# A nanobody on the helical face of a CATRA-associated protein

## The surface under the binder

The surface covered by the binder was mostly helical, with one short loop. It mixed small and greasy side chains with charged ones, both acidic and basic. It belongs to the CATRA-Associated Small Protein domain-containing protein from Frankia, of which the sequence below may be one domain. The binder was a nanobody, a single antibody domain that reads its target largely through three loops, CDR1 to CDR3. All structures and outcomes here were computed, not measured, so experiments might show different effects on binding.

Target sequence: MHFGGGMIDEQIREEALDVLHSALDWETTPGIWSRVSRTLQSLQLAVDAEDSGAVKELTRVLEDLRLDSGRGNDAGKDSGTKATGVVRERLTDTIHKLGK

Starting binder sequence: DVQLQASGGGSVQAGGSLRLSCVASQNISRFSILGWYRQVPGSQRERVALIFNDDLLYAGSVEGRFTISRDNAKNSIYLQMNNLKPEDSAVYYCRALGSGDYWGQGTQVTVSS

Residues are numbered sequentially along each chain, not by an antibody scheme.

In the starting design, the binder's CDR2 lay along the target's Arg35, Ser42, Leu45, Ala46, Ala54 and Leu58. Its CDR1 and CDR3 met Asp51, Gly53, Ala54 and Glu57, while framework residue Arg47 formed salt bridges with the target's Glu57 and Asp64. This design was the first reference; each swap was made on the reference of the moment.

## CDR2 and its CDR1 neighbour

The first step combined two CDR2 swaps, F52L and A59E. The pair ranked worse than the reference, which was kept. Phe52 had packed against the target's Ser42, Leu45, Ala46, Ala54 and Leu58; Leu52 kept only Ser42 and Leu58. Glu59 found no steady partner. The whole pose shifted, and the binder lost Asp55's hydrogen bond to Ser42 and Glu63's salt bridge with Arg35. The smaller Leu52 probably filled the greasy patch less well, but the two swaps cannot be judged separately.

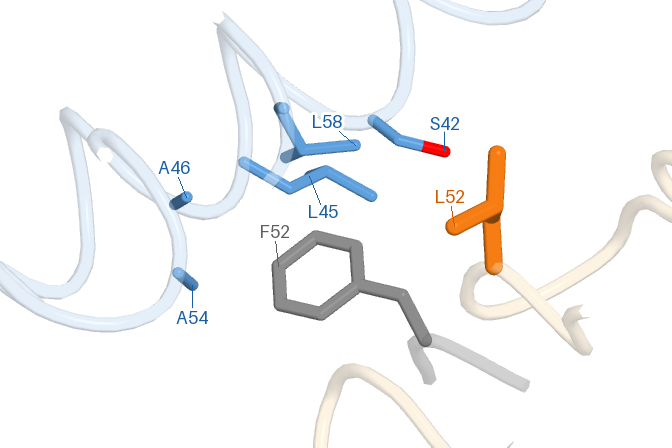
Close-up of F52L, with the old side chain in gray, the new one in orange and the target's Ser42, Leu45, Ala46, Ala54 and Leu58 in blue. Each close-up shows one of several predicted models, with close polar atoms joined by dashes; the text follows the consensus of the predictions, so the two can differ.

The next step paired I33N in CDR1 with D55N in CDR2. Predicted affinity decreased sharply, and the reference stood. Ile33 had rested on the target's Ala54 and Glu57, and Asp55 had hydrogen-bonded to Ser42. The modelling gave no trustworthy placement for the variant, so its contacts cannot be read. One likely factor is that asparagine is polar where isoleucine had offered a greasy surface, though D55N may have contributed too.

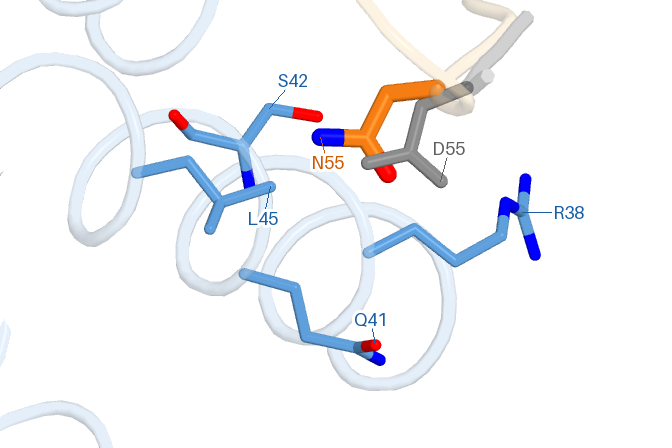
Close-up of D55N, laid onto the earlier design's pose, with the target's Arg38, Gln41, Ser42 and Leu45.

D55F then tested the same CDR2 position alone. It ranked about level with the reference, which did not change. Asp55's hydrogen bond to the target's Ser42 gave way to packing of Phe55 against Gln41, Ser42 and Leu45. The new packing perhaps roughly paid for the lost polar contact.

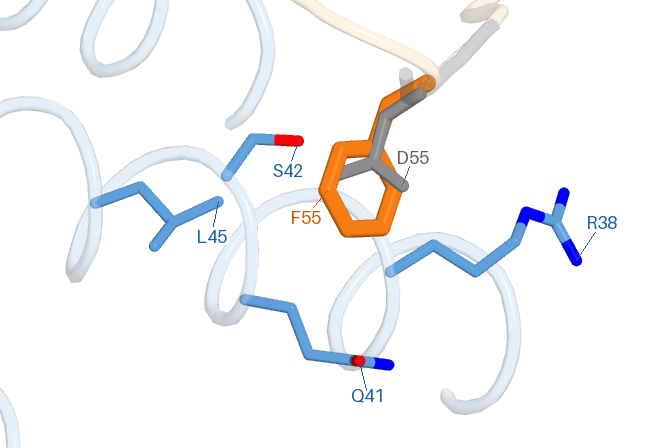
Close-up of D55F with the target's Arg38, Gln41, Ser42 and Leu45.

## Arg95 in CDR3

R95H changed a CDR3 residue facing the target's Glu57. The swap was predicted to destabilize the complex severely, and it was not carried forward. Arg95 had formed a salt bridge with Glu57; with His95, no dependable pose emerged. Histidine is shorter and mostly uncharged at neutral pH, so it was probably a poor substitute for arginine opposite an acid.

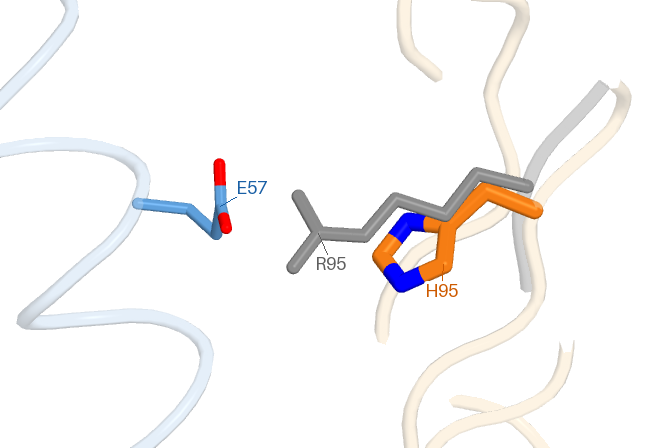
Close-up of R95H with the target's Glu57.

## The centre of CDR2

L57Y placed an aromatic residue in CDR2. The modelled interaction got stronger, and the variant became the new reference. Leu57 had made only slight contact with the target's Arg38, Thr39 and Leu58. Tyr57 packed on Thr39, Leu58 and Val61, and its side chain hydrogen-bonded to Ser42 and to the backbone of Arg38. Tyrosine's larger ring and its hydroxyl group plausibly suited a surface that was part greasy, part polar.

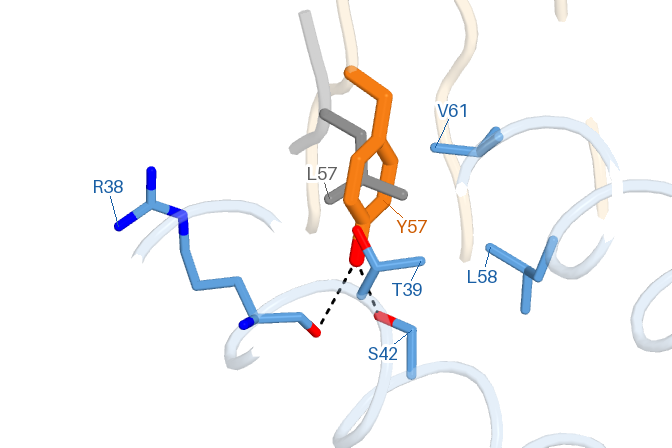
Close-up of L57Y with the target's Arg38, Thr39, Ser42, Leu58 and Val61.

N53S shortened a nearby CDR2 side chain. Its ranking was essentially unchanged, so the reference stayed. Asn53 had only grazed the target's Leu45, and Ser53 held no steady contact at all. Framework residue Arg47 also stopped packing on the target's Arg60. With so little contact at position 53 to begin with, there was probably little to lose.

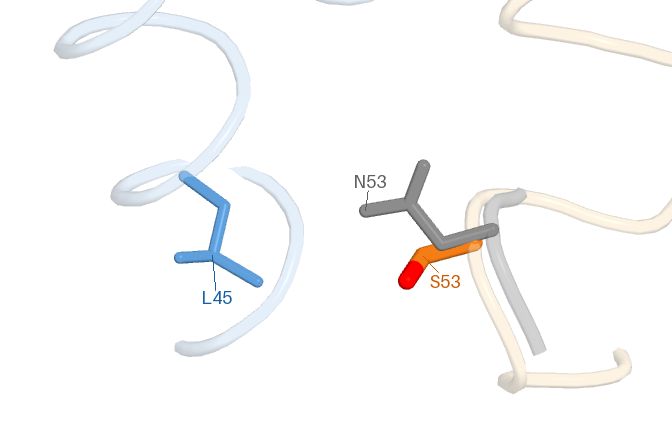
Close-up of N53S with the target's Leu45.

## The CDR3 contact at Gly53

Next, N53D in CDR2 was combined with L97F in CDR3. The pair underperformed the reference badly in silico and was dropped. Asn53 had lightly touched the target's Leu45, and Leu97 had packed on Gly53, but the variant yielded no reliable pose to compare. Asp53 brought a negative charge and Phe97 extra bulk; either might have been unwelcome, and this step cannot say which.

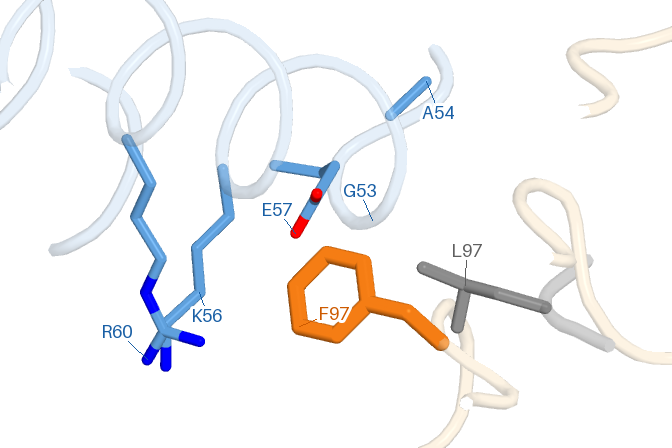
Close-up of L97F with the target's Gly53, Ala54, Lys56, Glu57 and Arg60.

L97N changed the CDR3 position alone. Predicted affinity decreased greatly, leaving the reference in place. Where Leu97 had packed on the target's Gly53, Asn97 made only faint contact with Asp51, Gly53 and Ala54. Arg47 again lost its packing on Arg60, but the same loss had accompanied N53S without harm. The likelier reason is that a polar side chain replaced a greasy one.

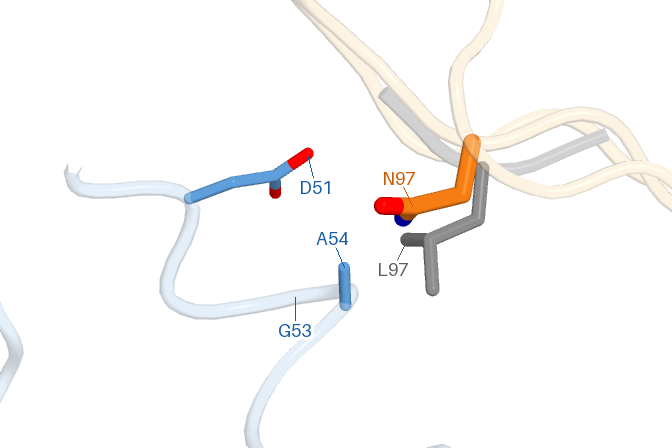
Close-up of L97N with the target's Asp51, Gly53 and Ala54.

## CDR2 and CDR1 together

F52T and Y57L were then made together in CDR2. The double variant ranked far worse, and the reference held. Thr52 gained a hydrogen bond to the target's Ser42 but gave up Phe52's packing on Ser42, Leu45, Ala46, Ala54 and Leu58. Leu57 only skimmed Thr39, Leu58 and Val61. New packing by Tyr37 on Glu57 and by Asn53 on Leu45 did not make up the difference, and Glu63 lost its salt bridge with Arg35. Both swaps removed aromatic bulk, a probable cause, though their shares remain unknown.

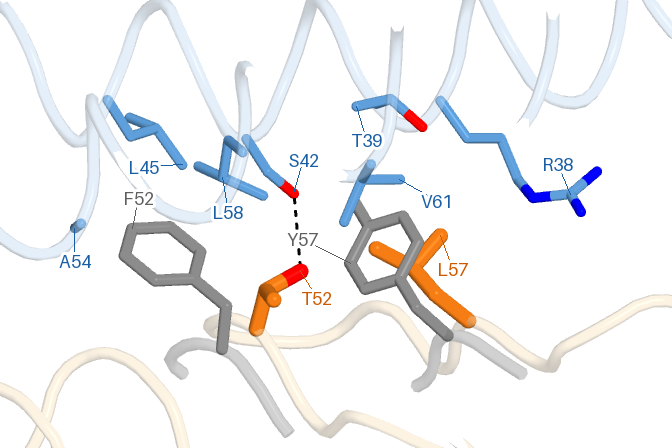
Close-up of F52T and Y57L with the target's Arg38, Thr39, Ser42, Leu45, Ala54, Leu58 and Val61.

S32N in CDR1 came with D55E in CDR2. Together they were predicted to destabilize the complex strongly, and the reference was retained. Asn32 preserved Ser32's hydrogen bond to the target's Asp51. Glu55 exchanged Asp55's hydrogen bond to Ser42 for a salt bridge with Arg38, while Phe52 lost its packing on Leu45. These contacts do not account for so large a drop.

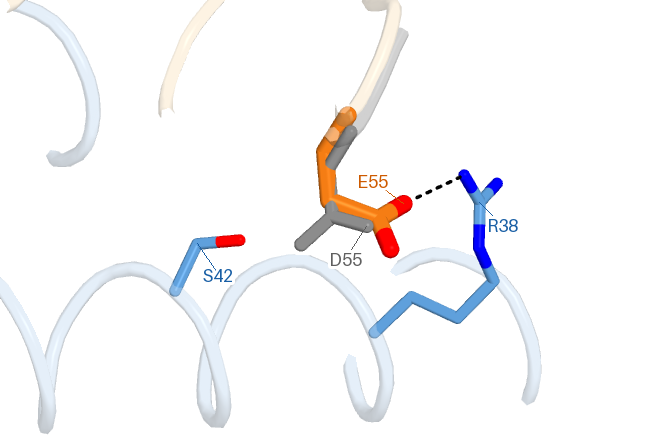
Close-up of D55E with the target's Arg38 and Ser42.

D55F was now tried again, this time beside Tyr57. It outperformed the reference in silico and replaced it. Phe55 packed on the target's Arg38, Thr39, Ser42 and Leu58 in place of Asp55's hydrogen bond to Ser42. Tyr57 lost its packing on Thr39 and Leu58 and its hydrogen bond to Ser42, but gained packing on Leu65; Leu50 began to pack on Glu57. The same swap had made no clear difference beside Leu57, which suggests that the value of this aromatic ring depends on its neighbours.

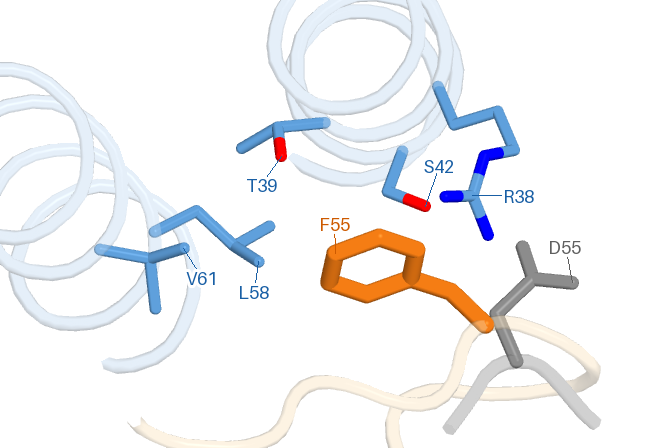
Close-up of D55F with the target's Arg38, Thr39, Ser42, Leu58 and Val61.

## CDR2 along the helices

F55L and Y57T reduced two neighbouring CDR2 side chains at once. The modelled interaction became much weaker, and the reference was kept. Leu55 packed only on the target's Ser42, whereas Phe55 had also covered Arg38, Thr39 and Leu58. Thr57 kept Val61 but lost Leu65. Arg47 gained packing on Val61, evidently too little to compensate. Loss of aromatic surface is the plain reading, without a way to divide the blame.

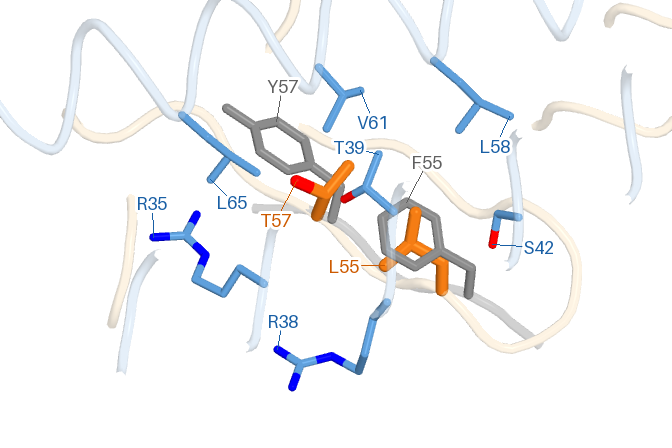
Close-up of F55L and Y57T with the target's Arg35, Arg38, Thr39, Ser42, Leu58, Val61 and Leu65.

L50D put an acid at the start of CDR2. It ranked far worse than the reference and went no further. Leu50 had packed on the target's Glu57; for Asp50 the model offered no convincing pose. Two negative charges in proximity would be expected to repel, which may explain the failure.

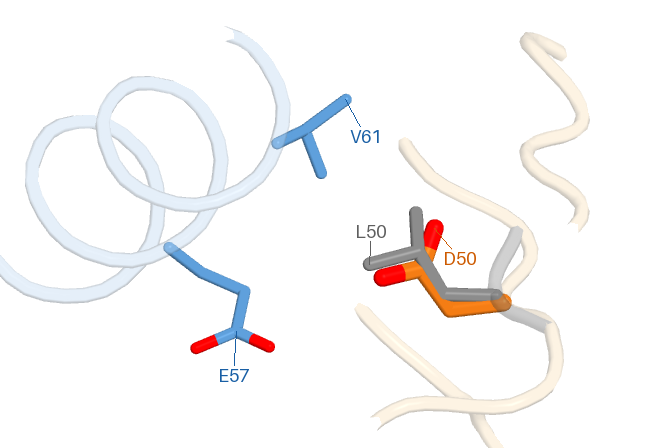
Close-up of L50D, laid onto the earlier design's pose, with the target's Glu57 and Val61.

Y58F removed a hydroxyl group near the end of CDR2. Predicted affinity held steady, so the reference remained. Both Tyr58 and Phe58 hydrogen-bonded to the target's Arg35 through their own backbone. Since the side chain did not make that contact, its hydroxyl was probably of little importance.

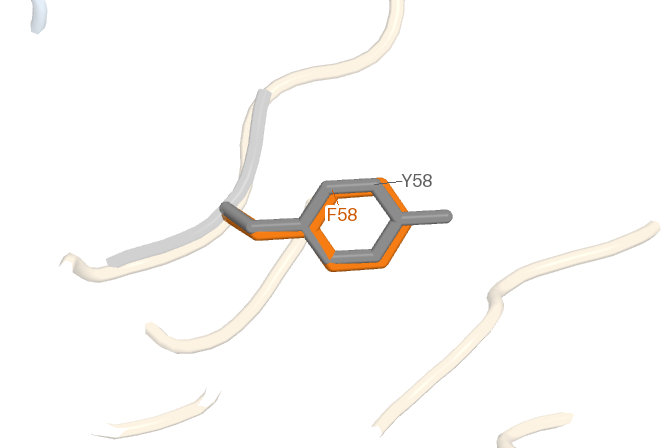
Close-up of Y58F, where no target residue is close enough to be drawn.

F52N returned to position 52 with a single swap. The variant ranked far worse, and the reference was unchanged. Phe52 had packed on the target's Ser42, Ala46, Ala54 and Leu58; Asn52 merely brushed Ser42. A small polar side chain probably could not replace a large greasy one here.

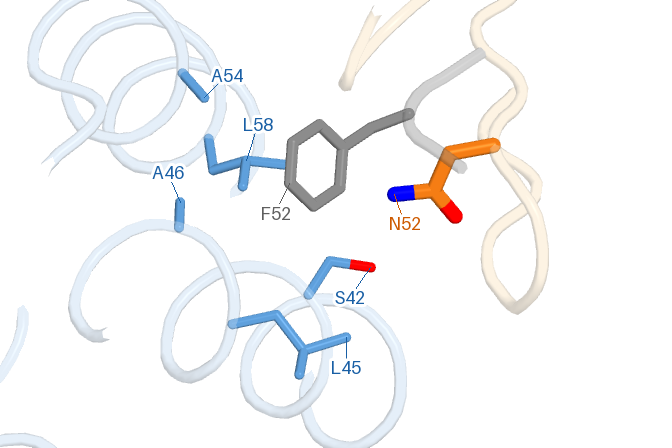
Close-up of F52N with the target's Ser42, Leu45, Ala46, Ala54 and Leu58.

Y58W enlarged the aromatic residue at position 58. No meaningful change in ranking followed, and the reference stayed as it was. Trp58 kept the backbone hydrogen bond to the target's Arg35 and added packing on that residue, while Glu63 lost its salt bridge with the same arginine. The gain and the loss may have cancelled.

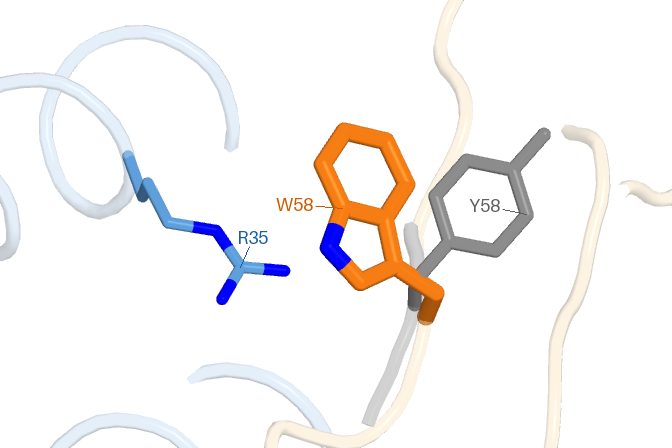
Close-up of Y58W with the target's Arg35.

F55E exchanged the aromatic residue at position 55 for an acid. The two ranked about equally, so Phe55 stayed in the reference. Glu55 packed on the target's Arg38 and formed a salt bridge with it, but gave up Phe55's packing on Thr39, Ser42 and Leu58. Tyr57 regained Thr39 and its hydrogen bond to Ser42 while losing Leu65, and Arg47 gained packing on Val61. Ile33 and Leu50 both lost their packing on Glu57. Opposite charges plausibly offset the lost aromatic contact.

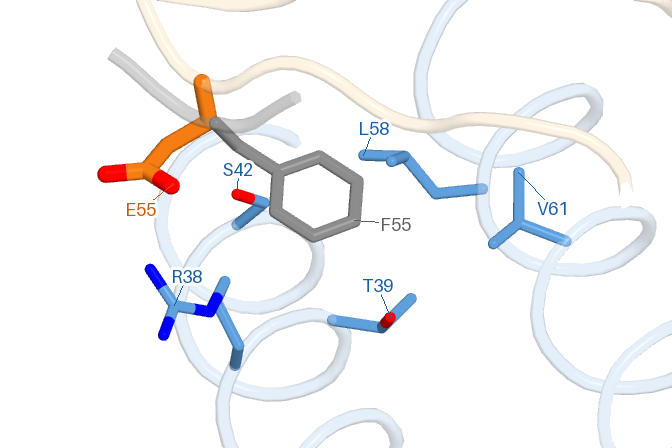
Close-up of F55E with the target's Arg38, Thr39, Ser42, Leu58 and Val61.

N53R and D54S altered two adjacent CDR2 residues. The pair was predicted to stabilize the complex further and became the new reference. Asn53 had barely met the target's Leu45, whereas Arg53 packed on it. Neither Asp54 nor Ser54 made steady contact, and Arg47 gained packing on Glu57. Arginine's longer side chain probably helped it cover Leu45, but D54S was never tested alone and may have contributed.

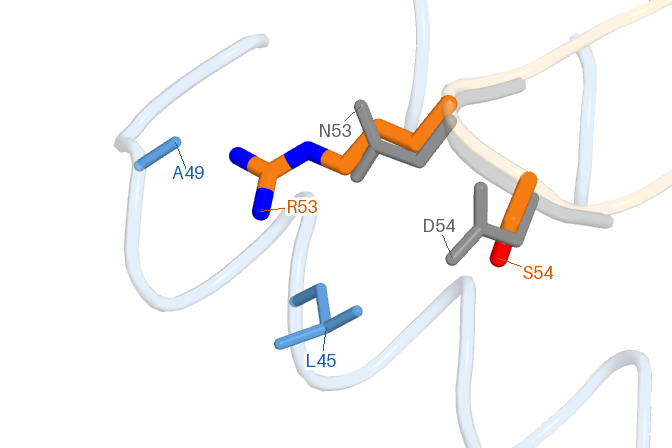
Close-up of N53R and D54S with the target's Leu45 and Ala49.

## The best design

The overall best was this last reference, which carried L57Y, D55F, N53R and D54S. It ranked far better than the starting design, and its predicted interface was confident.

Final binder sequence: DVQLQASGGGSVQAGGSLRLSCVASQNISRFSILGWYRQVPGSQRERVALIFRSFLYYAGSVEGRFTISRDNAKNSIYLQMNNLKPEDSAVYYCRALGSGDYWGQGTQVTVSS

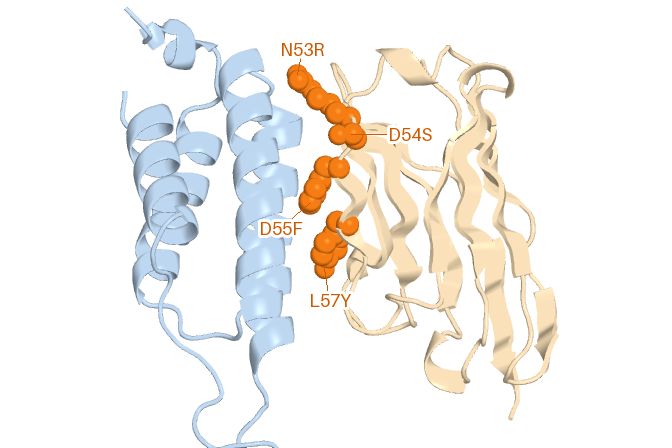
The whole final complex, with the target in pale blue, the binder in pale orange and the side chains that differ from the start as orange spheres.

## What this target wants from a binder

The predictions favor a large aromatic side chain at binder position 52, against the target's Ser42, Leu45, Ala46, Ala54 and Leu58. Asparagine alone failed badly there, and leucine and threonine did poorly in pairs. Tyrosine suited position 57 better than leucine. With Tyr57 present, phenylalanine at 55 improved on aspartate; glutamate matched it in the later background, facing Arg38, though an earlier pair containing glutamate did badly.

Near the target's Glu57, the predictions favor arginine at 95 and a greasy residue at 50, with histidine and aspartate respectively to be avoided. Leucine at 97 suited Gly53, and asparagine did not; phenylalanine there was tested only in a failed pair. Ile33 is best kept on similar grounds, with the doubt that its one replacement was also paired. Arg47, bridging Glu57 and Asp64, looks worth keeping but was never varied.

Other positions seem more tolerant. Position 58 accepted tyrosine, phenylalanine or tryptophan, consistent with a contact made by its backbone. Position 53 tolerated serine, and arginine there belonged to a successful pair, while aspartate appeared only in a failed one. Overall, the predictions favor broad aromatic cover from CDR2, positive charge opposite the target's acids, and no small polar replacements where greasy side chains pack.